User: My nanobody covers a mostly helical patch on a transposase IS110-like N-terminal domain-containing protein. What does that surface offer?

Target: MTKQWIGIDVSKKRLDIYIRPTGEAFSCDNTPAEIAQLVERLKTKNPTLVVLEATGKLHIEAATAIANAGIAIAVINPRQIRDFARAAGKLAKTDAIDAQILAHFAEVMQPSVRPLPSEQTQKLNDLVTRGSNAIL

Starting nanobody: QLQLVESGGGLVQAGGSMRLSCAASGTIIGLLVGWHRQAPGKQRELVAKIFNDVTKYDDSVKGRFTISRDNTKNTVYLQMNSLKVEDTAVYYCAAEGLRPGSGTYWGQGTQVTVSS

In silico complex, binder last:
């Protein structure tokens, strides 16, 4: 069975999803109803790990819903993703962190799954990378 | 061709500490660098890897081993504490580029032997 790594690029109004290695990509609105549908769709993929980056508070609802569904998810410091994108040759002038980069990061780094922040705040040092999020 | 040279291995008592070094012949900036180990009769396994400040550890070494890097010396370290007999292996440094088509460079390894 081929492992699947999923990147989710979060914006105010949209979630963009990319799945490695299949290359499947789709989008939905960043709303409670669309997030619930996203979670059901992700369950059908049996993903190994979902990665998204911390975007202030914009990611929290999606990340929480995915985690509550029992899907392994890691929330990553944006600087770490940008540094990864640069090293992988994604230094285009757009500077966009996208779902493809996040899925690639998930596959290569396989960051650790963390407990939900609201319930397990003492676990801040486990977000894939001990240092970056422990400094918050 | 990037060359990697491991050093710092040897014999150590269980419960002891040891620090391995992996010196690269060129910059390690932008590379994924890791330590792997191979015990007699076993397959080579990942021990720890580092990219920038992001690290990943095998569960068997978590809390005991620390991977770190010094970009000015093009060197990656593995600090091994609370060593156990099952940590006995040849330890290899590996460096990998993240661009498509990049290869993996391997060191020749350094022996670590943990005696009880």
């Amino acid at each position: 069975m081929t492992k699947q790594w999923i990147g989710i690029d979060v914006s105010k109004k949209r979630l963009d999803i990319y799945i490695r290695p299949t290359g499947e990509a789709f989008s939905c609105d960043n709303t409670p109803a669309e997030i619930a549908q996203l979670v059901e769709r992700l369950k059908t993929k049996n993903p190994t790990l979902v990665v998204l980056e911390a975007t202030g508070k914009l990611h929290i609802e999606a990340a929480t819903a995915i985690a509550n569904a029992g899907i392994a998810i890691a929330v990553i410091n944006p600087r770490q993703i940008r540094d990864f994108a640069r090293a992988a040759g994604k230094l285009a002038k757009t500077d966009a962190i996208d779902a493809q980069i996040l899925a690639h990061f998930a596959e290569v780094m396989q960051p650790s799954v963390r407990p939900l922040p609201s319930e397990q705040t003492q676990k801040l040092n486990d977000l894939v990378t001990r240092g970056s999020n422990a400094i918050l | 061709q990037l060359q990697l040279v491991e050093s710092g291995g040897g014999l150590v008592q269980a419960g002891g500490s040891m620090r391995l070094s992996c010196a690269a012949s060129g910059t390690i900036i932008g590379l994924l660098v890791g330590w792997h180990r191979q015990a007699p009769g076993k397959q080579r396994e990942l021990v720890a890897k580092i990219f920038n400040d992001v690290t990943k550890y095998d569960d068997s070494v978590k809390g005991r081993f620390t991977i770190s890097r010094d970009n000015t010396k093009n060197t990656v370290y593995l600090q091994m504490n609370s060593l156990k007999v099952e940590d006995t292996a040849v330890y290899y440094c590996a460096a990998e580029g993240l661009r498509p088509g990049s290869g993996t460079y391997w060191g020749q390894g350094t022996q670590v032997t943990v005696s009880s």

Model: The target offers a nonpolar centre of F84, A87, A88, F105, V108 and M109, bordered by polar R79, Q80 and D83. The binder covers it mainly with CDR2 and CDR3. All structures and binding effects here are computed, not measured.

User: Binder K56 grazes target M109, Q110 and S112, while binder R99 rests on target A88 and G89. Tell me if K56->R/R99->D compromises binding.

Model: Yes, predicted binding is severely compromised, and the mutant has no reliable pose. Reversing the charge at 99 is the more drastic change, but either substitution could contribute.

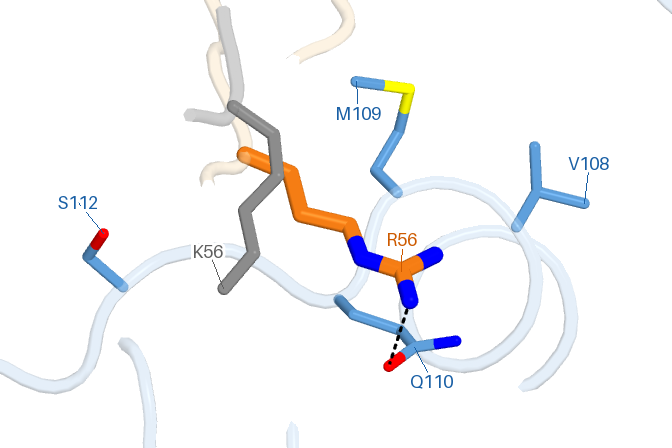
K56->R near target M109, Q110 and S112, with the old side chain gray, the new one orange and target residues blue. These views use one predicted model apiece and draw its polar contacts as dashes; the text follows the consensus of the predictions, so the two can differ.

User: Binder L98 lies against target F84, A87 and A88, beside R99 on target A88 and G89. Is L98->M/R99->Y expected to enhance or reduce affinity?

Model: It is expected to reduce it sharply. No convincing complex forms, perhaps because replacing both neighbours spoils how CDR3 fits the helix end.

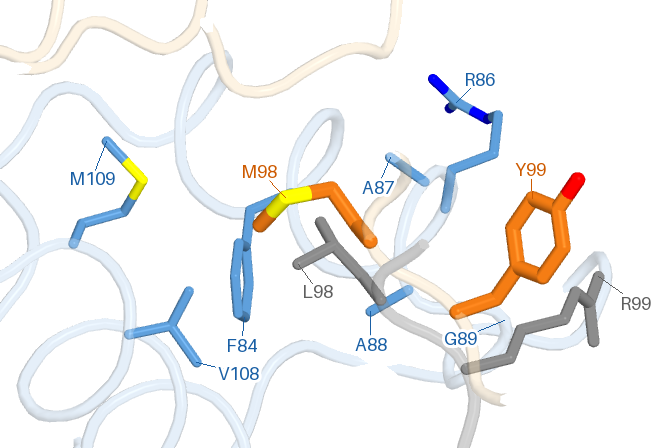
L98->M/R99->Y beside target F84, A87, A88 and G89.

User: Binder K56 only skims the target around Q110, and binder G103 has no steady contact. Is the K56->Y/G103->P mutant a stronger binder?

Model: Yes, it is predicted to be stronger, and it becomes the working design. Y56 settles against target Q110, while P103 makes no lasting contact. The ring may supply a broader packing surface, or proline may stiffen CDR3; their contributions can't be separated.

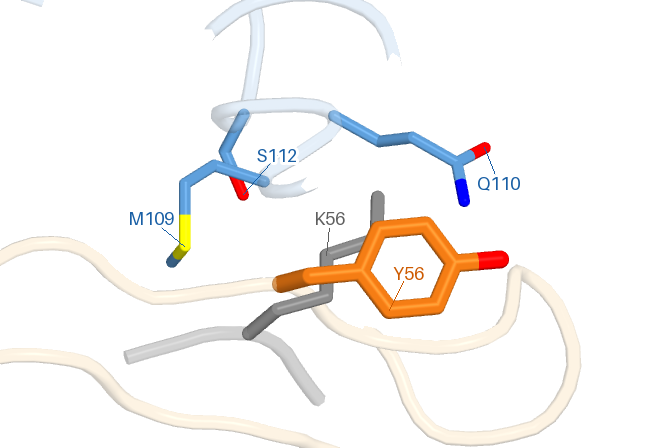
K56->Y beside target M109, Q110 and S112.

User: Binder L32 touches target M109, and binder F51 sits among target D83, F84, A87 and M109. Could L32->Y/F51->M cost the binder some grip?

Model: Yes, the modelled grip loosens greatly, leaving no trustworthy pose. Methionine may fill the central site less well than a flat ring, and tyrosine may crowd it.

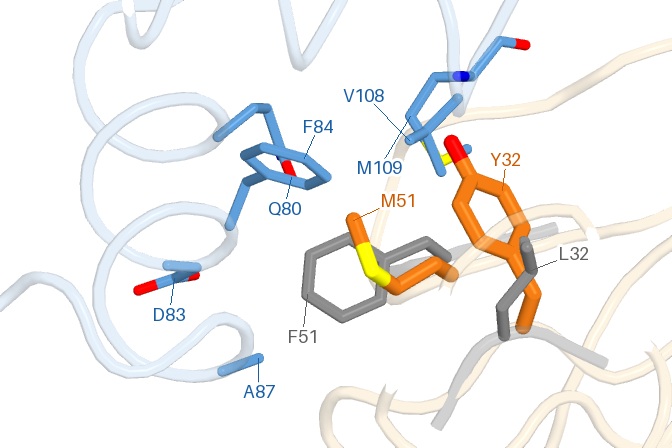
L32->Y/F51->M overlaid on the working design's pose, near target D83, F84, A87 and M109.

User: Binder K49 hydrogen-bonds to the backbone of target V108 and touches M109; binder L98 meets target F84, A87 and A88. Before I order K49->T/L98->W, does it hurt binding?

Model: Yes, predicted binding suffers badly, and the binder's placement is uncertain. Threonine is probably too short for that hydrogen bond, and tryptophan may be too bulky for leucine's spot.

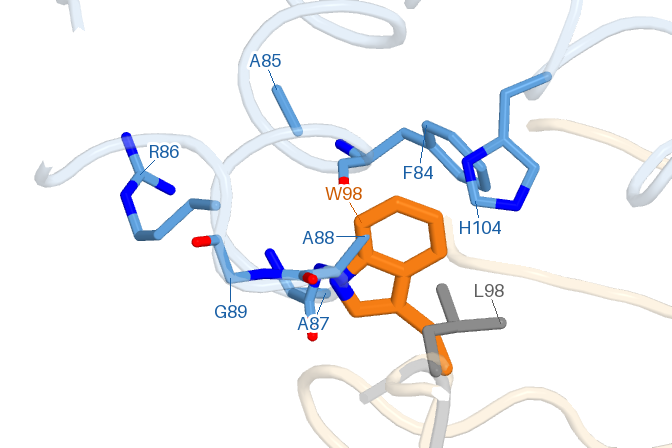
L98->W overlaid on the working design's pose, near target F84, A87 and A88.

User: Binder V54 nestles against target Q80, F105, M109 and P111, and binder R99 against target A88. After V54->L/R99->Y, how well does it bind?

Model: Probably less well than before. L54 keeps its partners except P111, Y99 covers target A88 and G89, and binder N52 loses its hydrogen bond and packing with target Q80. The longer leucine might nudge CDR2 aside, though tyrosine could share the blame.

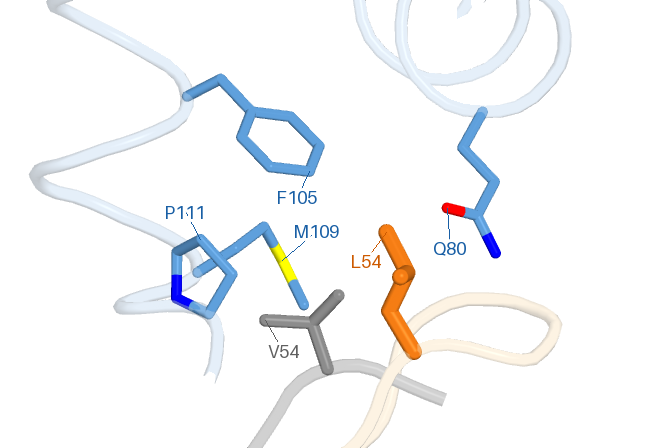
V54->L among target Q80, F105, M109 and P111.

User: Binder Y56 leans on target Q110, and binder R99 on target A88. Tell me if Y56->K/R99->G compromises binding.

Model: Yes, the predicted loss is large. Yet K56 still meets Q110, and G99 gains a backbone-to-backbone hydrogen bond with target A87. The contacts don't explain the loss; glycine may make CDR3 too flexible.

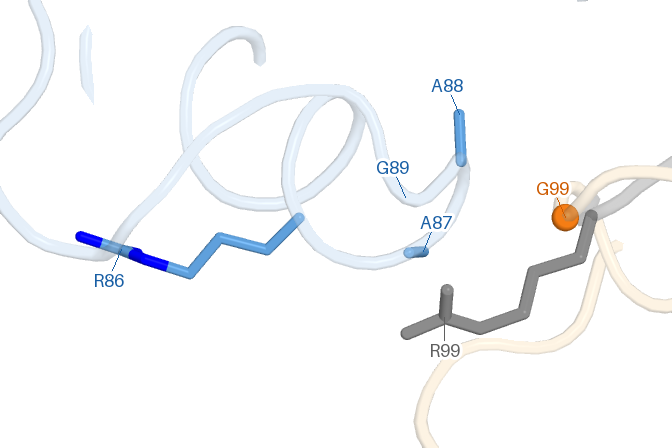
R99->G beside target R86, A87, A88 and G89.

User: Binder F51 contacts target D83, F84, A87 and M109, and binder Y56 contacts target Q110. Should F51->R/Y56->W raise or lower affinity?

Model: It is expected to lower it greatly, with no dependable pose. Although arginine could in principle pair with D83, it would probably bury a charge among nonpolar side chains. Tryptophan's part is unclear.

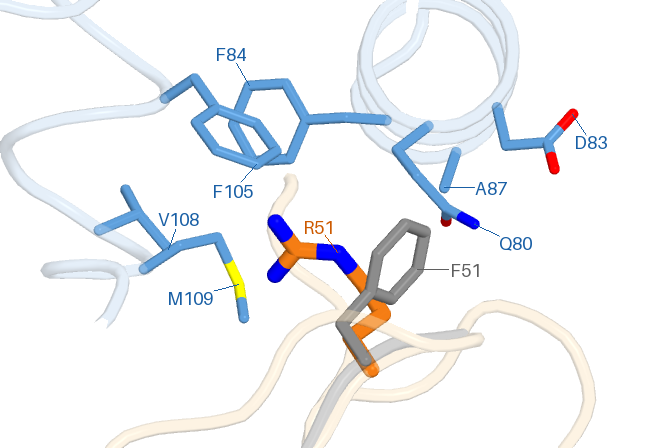
F51->R overlaid on the working design's pose, near target D83, F84, A87 and M109.

User: Binder T55 brushes target P111 and S112, and binder L98 covers target F84, A87 and A88. Is T55->Y/L98->M a stronger binder?

Model: No, it is predicted to be weaker. Y55 merely grazes S112, M98 keeps leucine's partners, and binder N52 loses its packing against target Q80. Flexible methionine may fit less snugly, while tyrosine adds little contact.

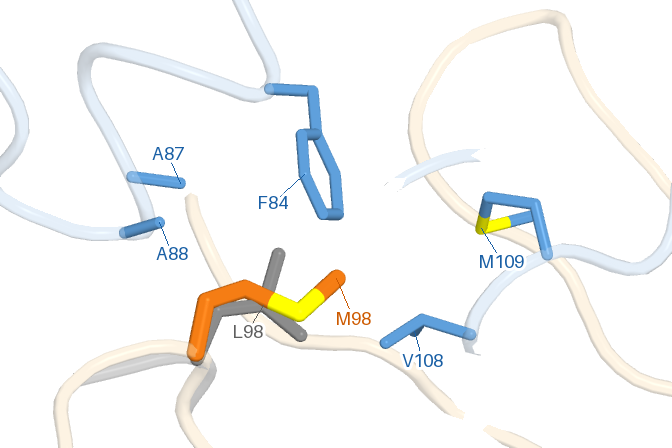
L98->M beside target F84, A87 and A88.

User: Binder D53 now just reaches target Q80, while binder L98 sits on target F84, A87 and A88. Could D53->E/L98->D loosen the grip?

Model: Yes, the computed grip is far looser, and no clear binding arrangement emerges. Aspartate at 98 would probably shed water without finding a polar partner, though the change at 53 may also matter.

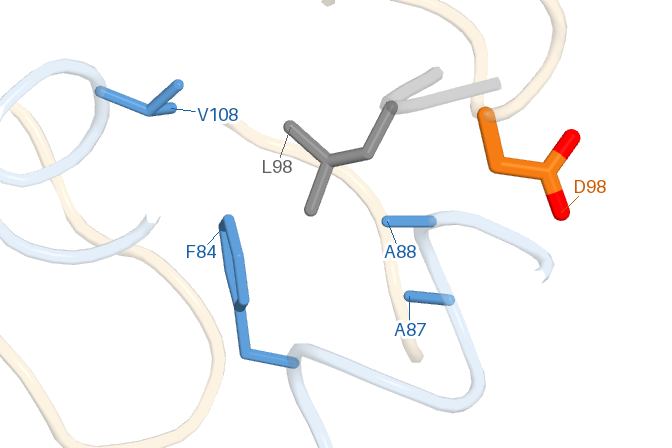
L98->D overlaid on the working design's pose, near target F84, A87, A88 and V108.

User: Binder N52 hydrogen-bonds to target Q80 and D83, and binder Y57 has no stable contact. Before N52->V/Y57->L goes on the order sheet, does it hurt binding?

Model: No, it is predicted to help, and both substitutions join the working design. V52 only brushes target R79 and D83, and L57 stays off the interface. However, binder D53 regains a salt bridge to target R79, present in the starting design, and hydrogen-bonds to Q80. These interactions plausibly outweigh asparagine's lost bonds.

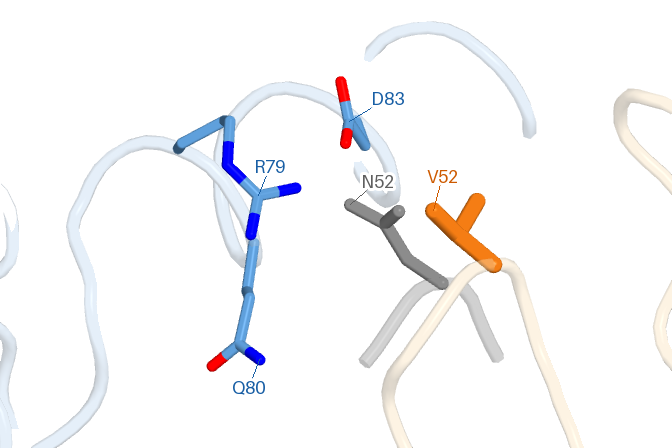
N52->V near target R79, Q80 and D83.

User: Binder V52 skims target R79 and D83, and binder Y56 rests on target Q110. How well does it bind after V52->A/Y56->K?

Model: Probably less well. A52 grazes target D83 and A87, and K56 hydrogen-bonds to the backbone of Q110, but binder D53 loses its salt bridge. The new bond apparently can't make up for losing the bridge and the ring.

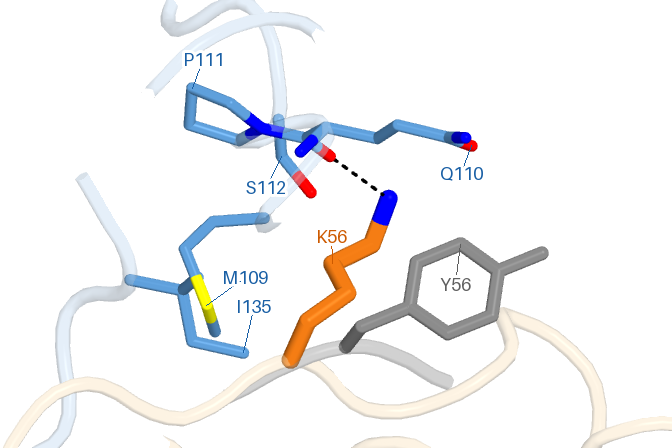
Y56->K near target M109, Q110, P111 and S112.

User: Binder V54 touches target Q80, F105 and M109, and binder R99 touches target A88 and G89. Tell me if V54->F/R99->K compromises binding.

Model: Yes, predicted binding drops steeply. Both positions keep their partners and F54 adds target P111, but binder D53 now lies close to target D83. The bulky ring may shift CDR2, bringing those negative charges together.

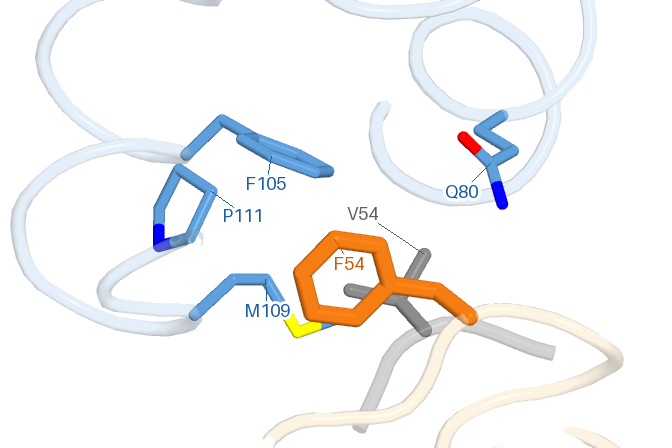
V54->F among target Q80, F105, M109 and P111.

User: In CDR1, G30 hardly reaches target A87, and L32 meets target M109. Is G30->D/L32->V expected to enhance or reduce affinity?

Model: It is expected to enhance it, so this becomes the working design. D30 rests against A87, V32 keeps M109, and binder L98 gains target V108. The smaller valine may let CDR3 settle closer, or the added contact at 30 may help.

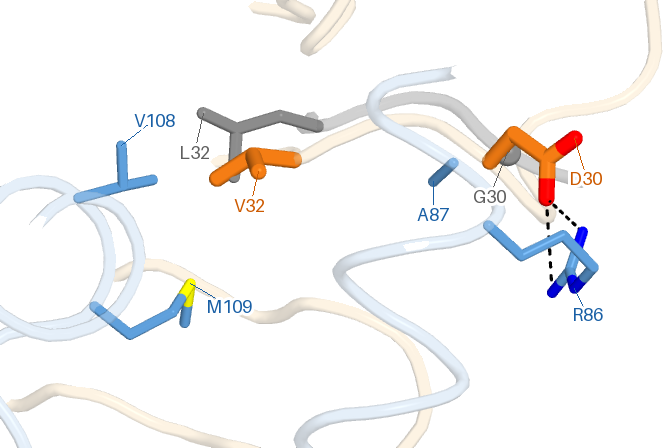
G30->D/L32->V near target R86, A87, V108 and M109.

User: Binder F51 lies among target D83, F84, A87 and M109, with binder Y56 on target Q110. Is F51->N/Y56->F a stronger binder?

Model: No, it is predicted to be far weaker and can't be placed reliably. Small, polar asparagine probably leaves the nonpolar centre unfilled, a bigger change than removing tyrosine's hydroxyl.

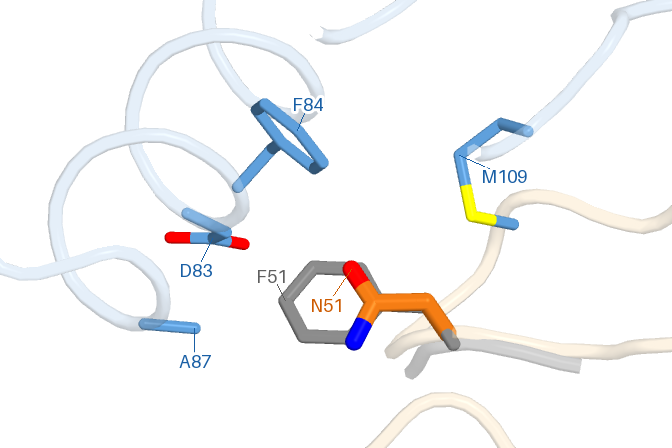
F51->N among target D83, F84, A87 and M109.

User: Binder F51 and L98 share target F84 and A87, with F51 also on D83 and M109, and L98 on A88 and V108. Could F51->Y/L98->V cost some grip?

Model: Yes, much of the modelled grip goes, along with any credible pose. The added hydroxyl may be hard to bury, and valine may fall short of leucine's reach.

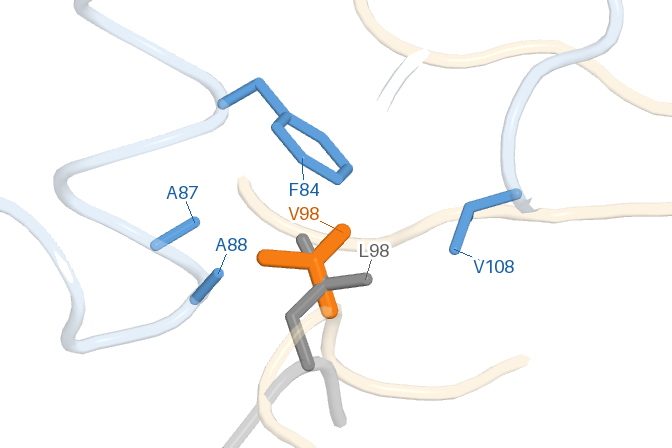
L98->V beside target F84, A87, A88 and V108.

User: Binder L98 spans target F84, A87, A88 and V108, and binder R99 covers target A88 and G89. Before I order L98->M/R99->I, does it hurt binding?

Model: Yes, binding is predicted to suffer. M98 loses V108, and I99 only skims target A87, A88 and G89, suggesting that CDR3 sits less closely.

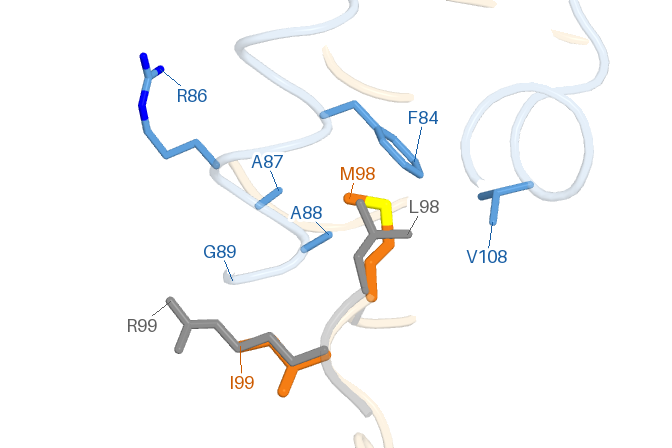
L98->M/R99->I near target F84, A87, A88, G89 and V108.

User: Which design comes out best overall?

Model: The one carrying G30->D/L32->V/N52->V/K56->Y/Y57->L/G103->P. It is predicted to bind far better than the start, with a confidently modelled interface.

Final nanobody: QLQLVESGGGLVQAGGSMRLSCAASGTIIDLVVGWHRQAPGKQRELVAKIFVDVTYLDDSVKGRFTISRDNTKNTVYLQMNSLKVEDTAVYYCAAEGLRPGSPTYWGQGTQVTVSS

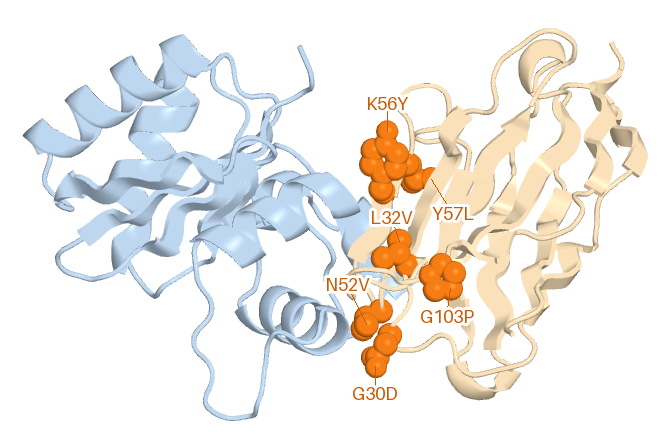
The final complex, with the target pale blue, the binder pale orange and side chains that differ from the start as orange spheres.

User: What does this target want from a binder?

Model: The predictions favor closely fitted nonpolar side chains at the centre: binder F51 and L98 over target F84 and A87, and compact V32 and V54 against target M109. Around them, they favor binder D53 pairing with target R79 and Q80, K49 reaching the backbone of target V108, Y56 on target Q110, D30 on target A87, and R99 along target A88 and G89.

Because the substitutions come in pairs, these individual preferences are inferences. Still, every mutant replacing binder F51, V54, L98 or R99 fares worse. The predictions argue against charge or extra bulk in the centre, against pushing an acidic side chain toward target D83, and against assuming that a new hydrogen bond means a better design.